The binder covers a face of the target made of beta strands, together with the loops that border it. The strands offer exposed backbone, aromatic rings and several arginines, while the loops mix hydrophobic and polar side chains. The target is a lactococcin 972 family bacteriocin from Nocardiopsis alba, and the binder is an 82-residue minibinder.

Target sequence: MRLTKYLFVTTLLTAGIAAGSASAANASSPVWNYGVTGAGLSGTSYSHYYHPTACHGATAVGRTTVRTPDVRAGAWARADAPRAIANNQAYRRTC

Starting binder: SAEAFLEALRRSGAFSQDMLRYMRRFFEREPGASPKEIARYFLYLLRESLKQPPPEGEGEAVKTDENAEPLIRVLEEILRRQ

In silico complex, binder last:
């Protein structure tokens, strides 16, 4: 019982580090992922921003504007908006 | 015709392949619509995309796909000649 609980915690910790750290824990620097999916009016305009040491935010502009609140250091700010036909935009900020 | 219209857009160099495919599919779904009607609809959509002002104080920006302005200019020119 105790060894099983310890293995689950160890697996969760390792999986969490591996899943988050390919881009985030190895990134002592910011990571900014942005783009447009799909085609025409079907898809997403996105801005996803990670900052390890500063509070931050992200904004995506498509047919509408989606602005995240300020997000603490070490977490992702993720904005997803319904895409426009053209002129989609992504923003990142620090606080 | 739809094919002649799409070829004119392709030759302009302003429209990406993804945009041309989307417009072709739109013609296929609207077989009664004329090229002029479709051009006006896409002009409307492109002009709507410009109504989202840059958010104030949002920091560094990147446009993530085509600029609307060159596309608008080509469509306006095609409509002007017809």
């Amino acid at each position: 019982m105790r060894l099983t609980k310890y293995l689950f915690v160890t697996t969760l910790l390792t999986a969490g580090i591996a899943a988050g750290s390919a881009s985030a824990a190895n990134a002592s620097s910011p990571v900014w992922n942005y783009g447009v999916t799909g085609a025409g009016l079907s898809g997403t305009s996105y801005s996803h921003y990670y900052h390890p040491t500063a509070c931050h935010g992200a904004t995506a502009v498509g047919r509408t504007t989606v602005r995240t609140p300020d997000v603490r250091a070490g977490a992702w700010a993720r904005a997803d908006a319904p895409r426009a036909i053209a002129n989609n935009q992504a923003y990142r900020r620090t606080c | 015709s739809a094919e002649a219209f799409l070829e004119a857009l392709r030759r302009s160099g302003a429209f990406s392949q993804d945009m041309l495919r989307y417009m072709r599919r739109f013609f296929e779904r609207e077989p009664g619509a004329s090229p002029k009607e479709i051009a006006r609809y896409f002009l409307y959509l492109l002009r709507e995309s410009l109504k989202q002002p840059p958010p104030e104080g949002e920091g560094e920006a990147v446009k993530t796909d085509e600029n609307a302005e060159p596309l608008i200019r080509v469509l306006e020119e095609i409509l002007r000649r017809q």

At the start, binder M19 and Y22 in helix 2 and F42, L45 and L46 in helix 3 gather around target I85. A long binder loop, making contacts from Q52 to E66, then runs across the strands. All structures and binding effects here are computed estimates that only experiments could confirm. Each round edits the template, meaning the best design so far.

What does F42W, a larger aromatic ring in helix 3, do? Predicted affinity stays about level, and the template is kept. Tryptophan touches target I85 as phenylalanine does and also reaches target G40. Binder M19 shifts from I85 to G40, however, while binder Y22 leaves I85 and binder Q52 stops packing against target R63. The gains and losses may simply cancel.

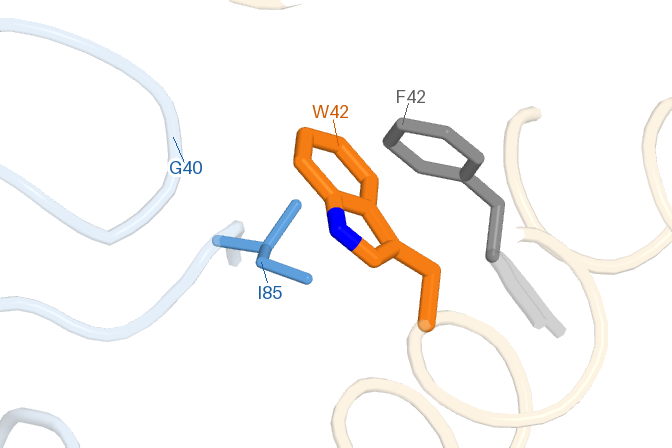
F42W, with the old side chain in gray, the new one in orange, and target G40 and I85 in blue. In every panel, a dashed line is a polar contact in that particular model; the text counts only contacts that most of the models share.

How does T64L, in the binder's long loop, fare? It comes out ahead in the prediction and becomes the template. Threonine lies against target Y34, G35 and Q89. Leucine keeps these contacts and adds packing against N88 and A90, preserving the backbone pairing with N88 while giving up the side-chain hydrogen bond. This patch appears to value a larger hydrophobic surface over a hydroxyl.

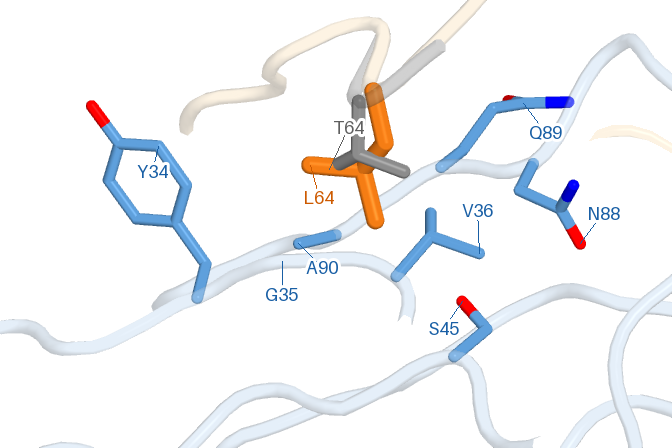
Binder T64L among target Y34, G35, V36, N88, Q89 and A90.

What happens with Q52P, near the start of that loop? The prediction hardly moves, so the template stands. Glutamine rests on target V61, R63 and T64 and hydrogen-bonds to R63 and T65, whereas proline makes no lasting contact. Other contacts shift, with binder P54 replacing P55 against target Y91. The glutamine's hydrogen bonds seem to be worth little overall, perhaps because water can satisfy the same groups.

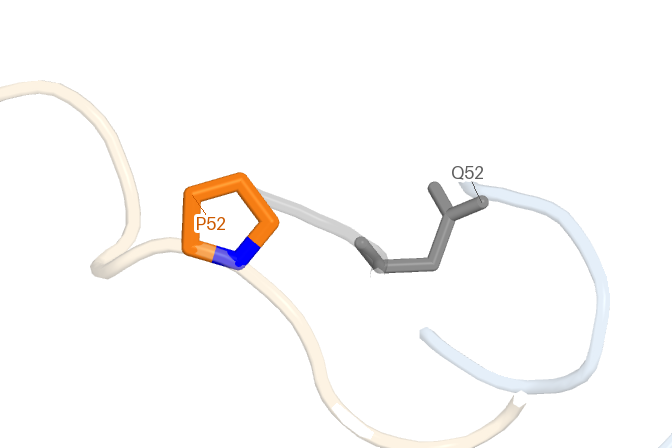
Q52P, with the old binder laid onto the new pose.

Where does L50Q+A68G, in helices 3 and 4, leave the design? It scores about level with the template and is not carried forward. Either residue at binder position 50 only grazes target N87. Binder G68 gains a backbone hydrogen bond to N87, and binder S49 now bonds to N87 through its side chain instead of its backbone, with no evident net benefit.

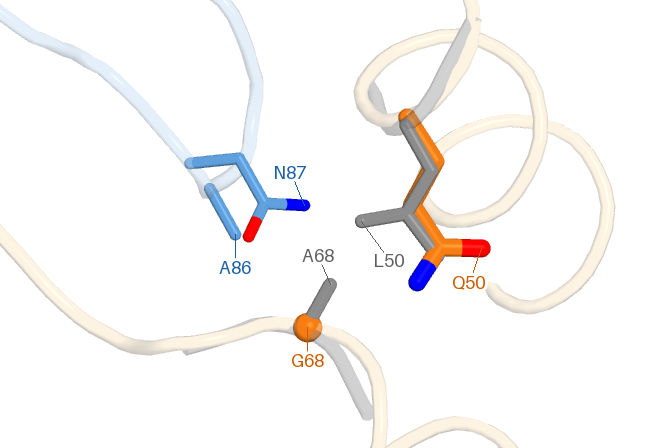
L50Q+A68G near target A86 and N87.

What comes of L45G+Q52K, in helix 3 and the loop? Predicted affinity falls steeply, and the model cannot place the binder reliably. In the template, L45 covers target L41 and I85, and Q52 sits by target V61 and R63. Glycine removes a hydrophobic side chain and tends to loosen helices, a plausible cause, though this round cannot separate the two edits.

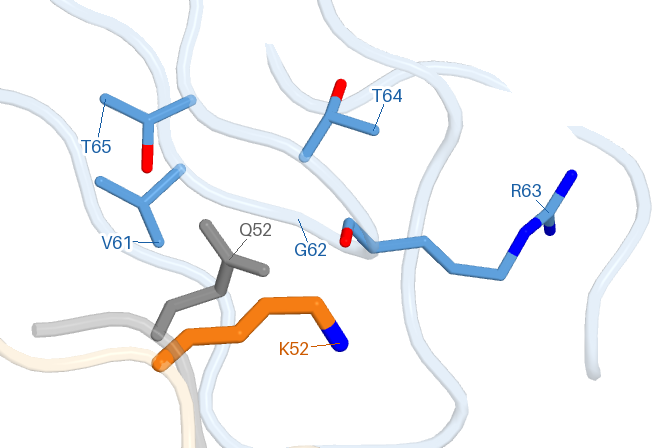
Q52K by target V61, R63 and T65, with the variant laid onto the template's pose.

How does the model judge S49H in helix 3? The variant scores far below the template. Serine contributes a backbone hydrogen bond to target N87. Histidine bonds to the backbone of target G62 and A86 and presses against A84 and N87, while binder Y22 loses target I85 and binder Q52 loses its packing on target R63. The bulkier ring may displace its neighbours, so its added contacts need not be gains.

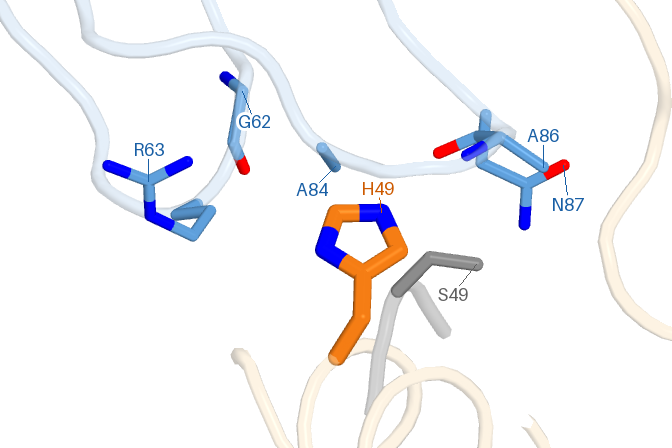
S49H among target G62, R63, A84, A86 and N87.

What is the effect of E66I, late in the loop? By the model, this binder is less likely to bind. E66 pairs backbone to backbone with target N87, whereas isoleucine loses that bond and only brushes target A86 and N87. A side-chain edit can thus cost a backbone contact, possibly because a beta-branched residue prefers a different local shape.

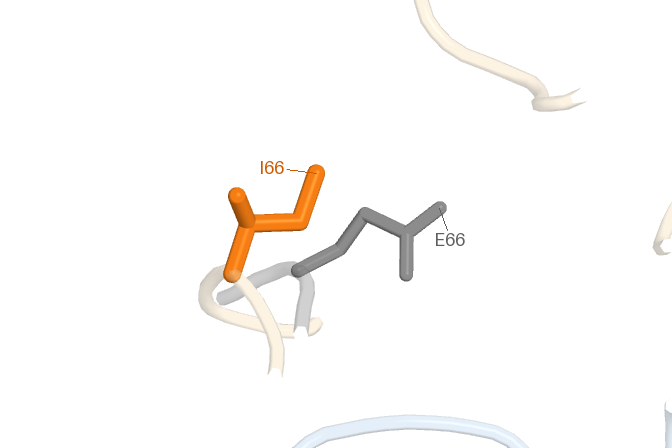
E66I, shown without target residues.

What does Q52K do on its own? It underperforms in silico. Lysine hydrogen-bonds to the backbone of target G62 and R63 but gives up glutamine's contacts with target V61, T64 and T65, and binder Y22 slips off target I85. Since proline sheds the glutamine's contacts without penalty, a positive charge beside target R63 is a likelier cause. The drop is smaller than with L45G+Q52K, suggesting that L45G does harm of its own.

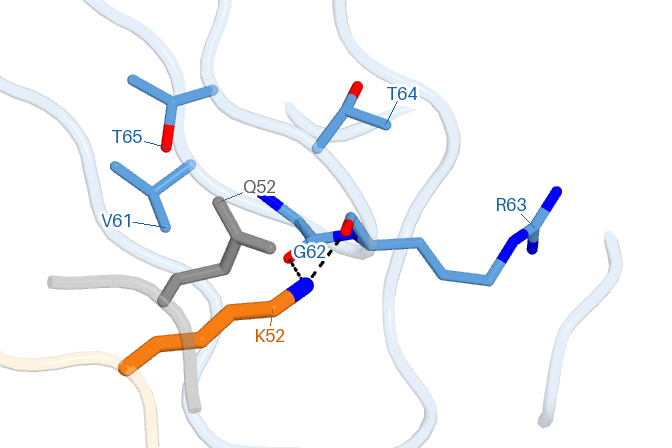
Q52K beside target V61, G62, R63, T64 and T65.

How does M19R in helix 2 turn out? It comes out far behind in the prediction. Methionine lies against target I85, and arginine replaces that packing with a hydrogen bond to the same residue's backbone. The bond probably cannot repay the cost of bringing a charge into a hydrophobic cluster.

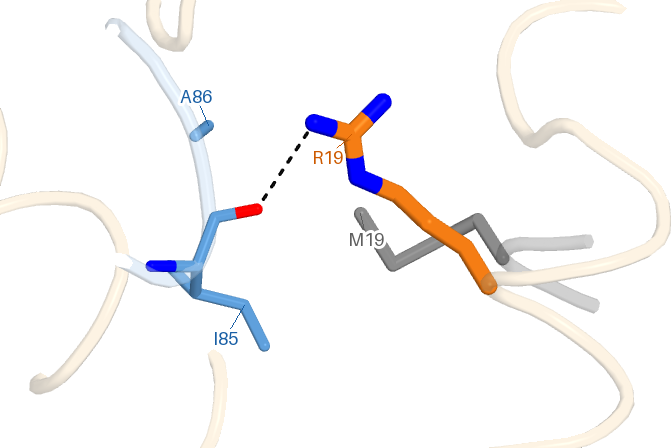
M19R next to target I85 and A86.

What follows from the loop edits Q52V+P54K? Predicted affinity rises, and both edits join T64L in the template. Valine keeps the packing on target V61, R63 and T64 without glutamine's hydrogen bonds. Lysine lies along target V61 and Q89, where proline has no persistent contact. Between them, the backbone of binder P53 bonds to target T65, although binder E60 loses its backbone pairing with target R92. The loop may be better seated, but neither edit can take sole credit here.

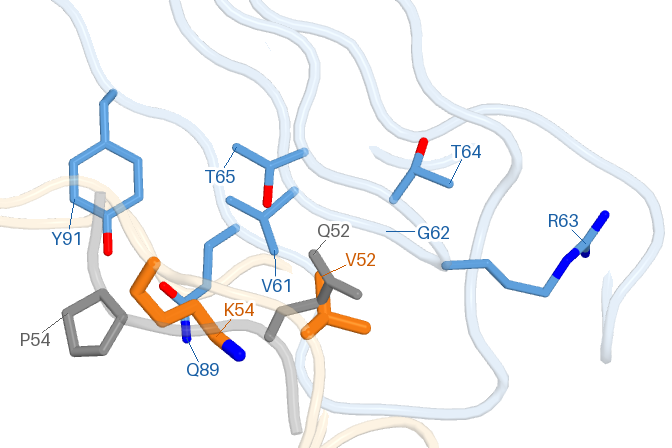
Q52V+P54K with target V61, R63, T64, T65, Q89 and Y91.

How does A68T in helix 4 compare? It scores below the template. Alanine only skims target A86 and N87, while threonine settles against N87. Meanwhile binder D65 loses its salt bridge to target R83, binder E66 its backbone bond to N87, and binder E58 its packing on target Y91. Extra bulk here seems to disturb more useful loop contacts.

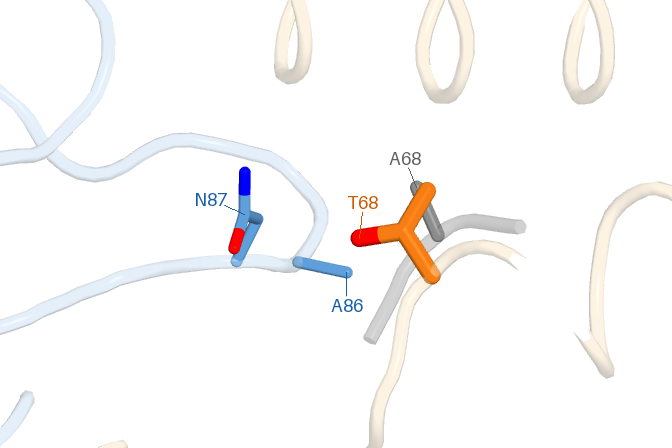
A68T beside target A86 and N87.

And L46Y+A68G, in helices 3 and 4? This pair underperforms by a wide margin in silico. Tyrosine retains leucine's contact with target I85 and adds A86, and glycine again bonds to target N87. Binder Y22 loses I85, and binder K54 loses target V61. Because A68G is tolerated alongside L50Q, suspicion falls on the larger, more polar tyrosine, though it is not tested alone.

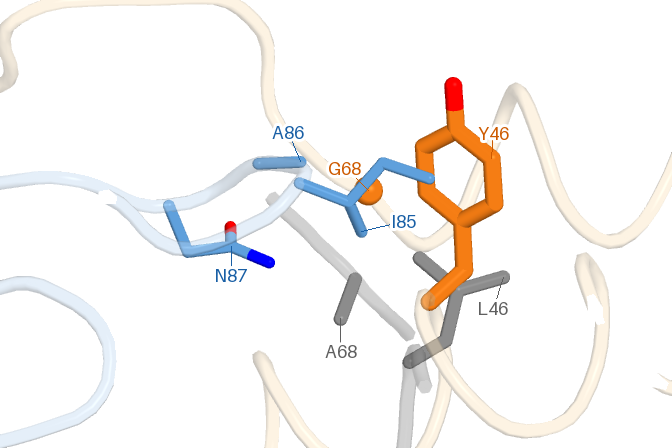
L46Y+A68G around target I85, A86 and N87.

What does A61P, in the middle of the loop, bring? The variant outperforms the template in silico and takes its place. Proline touches target Q89 and Y91 just as alanine does, so the contacts do not explain the gain. One possibility is that its ring holds the backbone near the bound shape, reducing the flexibility lost on binding.

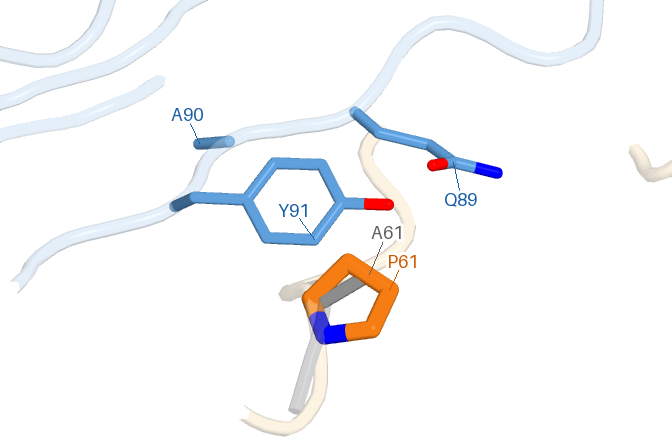
A61P alongside target Q89, A90 and Y91.

How does the loop take K54F? Predicted affinity falls sharply. Lysine's contacts with target V61 and Q89 vanish, and phenylalanine scarcely reaches target Y91. Binder V52 also loses V61, and binder E58 stops packing against target R93. A slender, flexible chain apparently fits along this surface in a way that a rigid aromatic ring cannot.

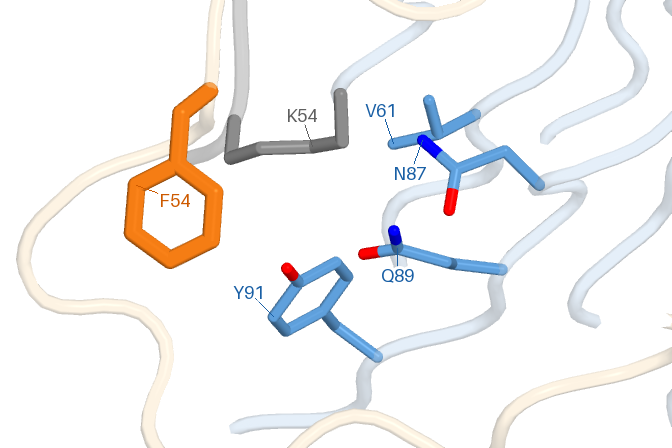
K54F with target V61, N87, Q89 and Y91.

What about L50M in helix 3? By the model, it is about as likely to bind as the template, which stays. Methionine, like leucine, makes only glancing contact with target N87. Together with the level result for L50Q+A68G, this suggests a tolerant position at the edge of the interface.

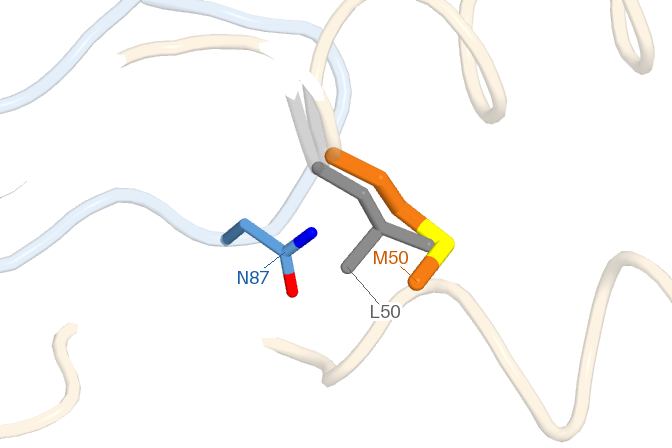
L50M near target N87.

What happens when V52Q restores the original glutamine? The design comes out behind in the prediction. Glutamine covers the same target residues as valine and regains its hydrogen bonds to target R63 and T65. Yet binder P53 loses its bond to T65, and binder K54 leaves target V61 and Q89. Valine therefore matters in this template, probably by letting its neighbours reach the target.

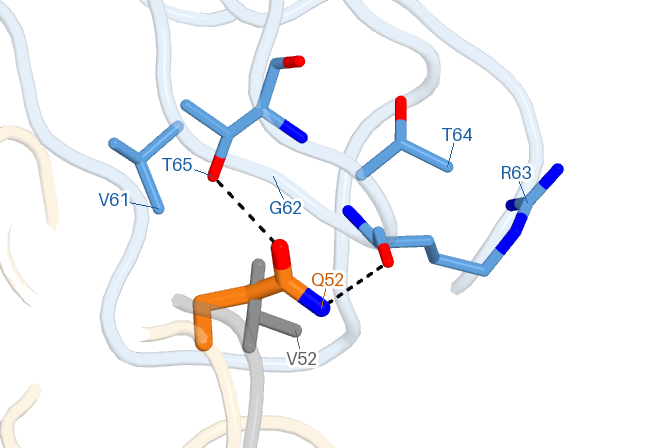
V52Q beside target V61, G62, R63, T64 and T65.

Where does R25E+A68L, in helices 2 and 4, land? It scores far below the template. Arginine's faint contact with target A39 disappears with glutamate. Leucine leans on target A86 and N87, and binder D65 gains packing on N87 but loses its salt bridge to target R83. That loss echoes A68T and suggests crowding, although the charge reversal at binder position 25 may also contribute.

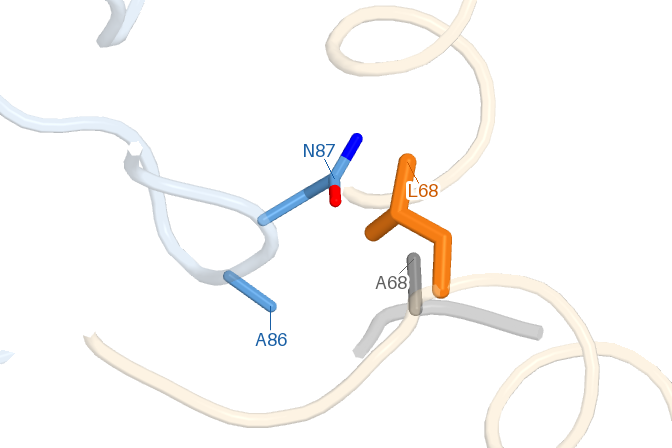
A68L beside target A86 and N87.

What does L64V, a shorter hydrophobic side chain in the loop, do? Predicted affinity falls, so leucine stays. Valine keeps the backbone pairing with target N88 and still meets target Y34, G35 and V36, but no longer reaches Q89 or A90. With threonine also behind leucine, the site seems to reward reach as well as hydrophobicity.

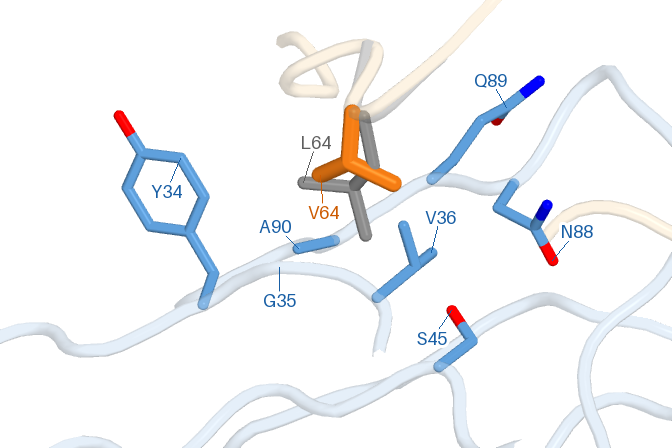
L64V among target Y34, G35, V36, N88, Q89 and A90.

How does D18G+K63Q, in helix 2 and the loop, perform? It roughly ties in the prediction and is not adopted. Neither residue at binder position 18 has a stable contact with the target. Glutamine hydrogen-bonds to target N87 and Q89, where lysine merely brushes N88. The new polar contacts bring no visible benefit, though a cost from glycine in the helix could mask one.

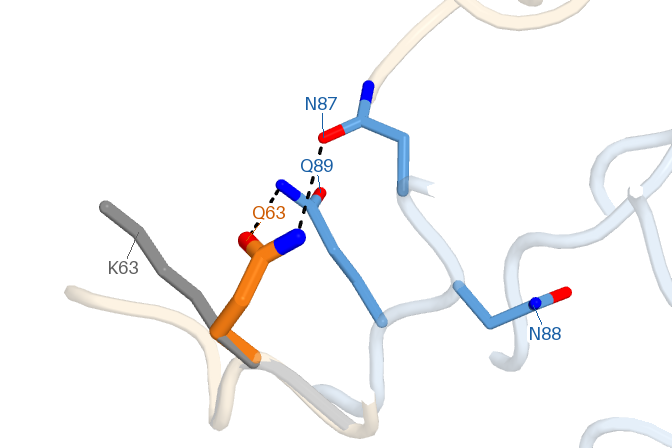
K63Q with target N87, N88 and Q89.

The best design overall carries Q52V+P54K+A61P+T64L, all in the long loop. It is far more likely to bind than the starting design, by the model, and its interface is predicted with confidence.

Final binder: SAEAFLEALRRSGAFSQDMLRYMRRFFEREPGASPKEIARYFLYLLRESLKVPKPEGEGEPVKLDENAEPLIRVLEEILRRQ

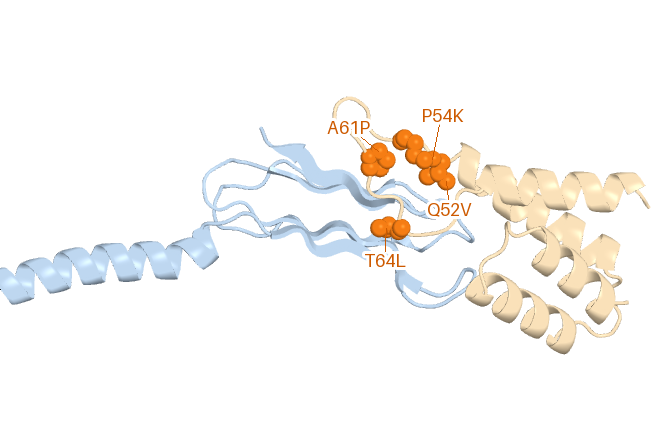
The whole final complex, with the target in pale blue, the binder in pale orange and the side chains that differ from the start as orange spheres.

Against this target, the predictions favor a hydrophobic cluster around target I85, formed by binder M19, Y22, F42, L45 and L46, joined to a loop that follows the strands closely. In that loop they favor valine at 52 and lysine at 54 over target V61, proline at 61 against target Q89 and Y91, and leucine at 64 spanning target Y34 and A90. The modelled loop is also held by backbone bonds from binder V62, L64 and E66 to target A90, N88 and N87, respectively. Acidic side chains meet the arginines, binder E58 pairing with target R67 and R93, and binder D65 with target R83, although neither acid is itself edited.

On the binder, the predictions disfavor arginine at 19, histidine at 49, lysine at 52, phenylalanine at 54, shorter side chains at 64 and isoleucine at 66. Position 68 appears best kept small, and paired edits cast doubt on glycine at 45 and tyrosine at 46. Positions 42 and 50 tolerate the similar residues tried. Extra hydrogen bonds are a poor guide to predicted affinity here, and the side chains that fare best fit the surface while leaving the cluster around target I85 intact.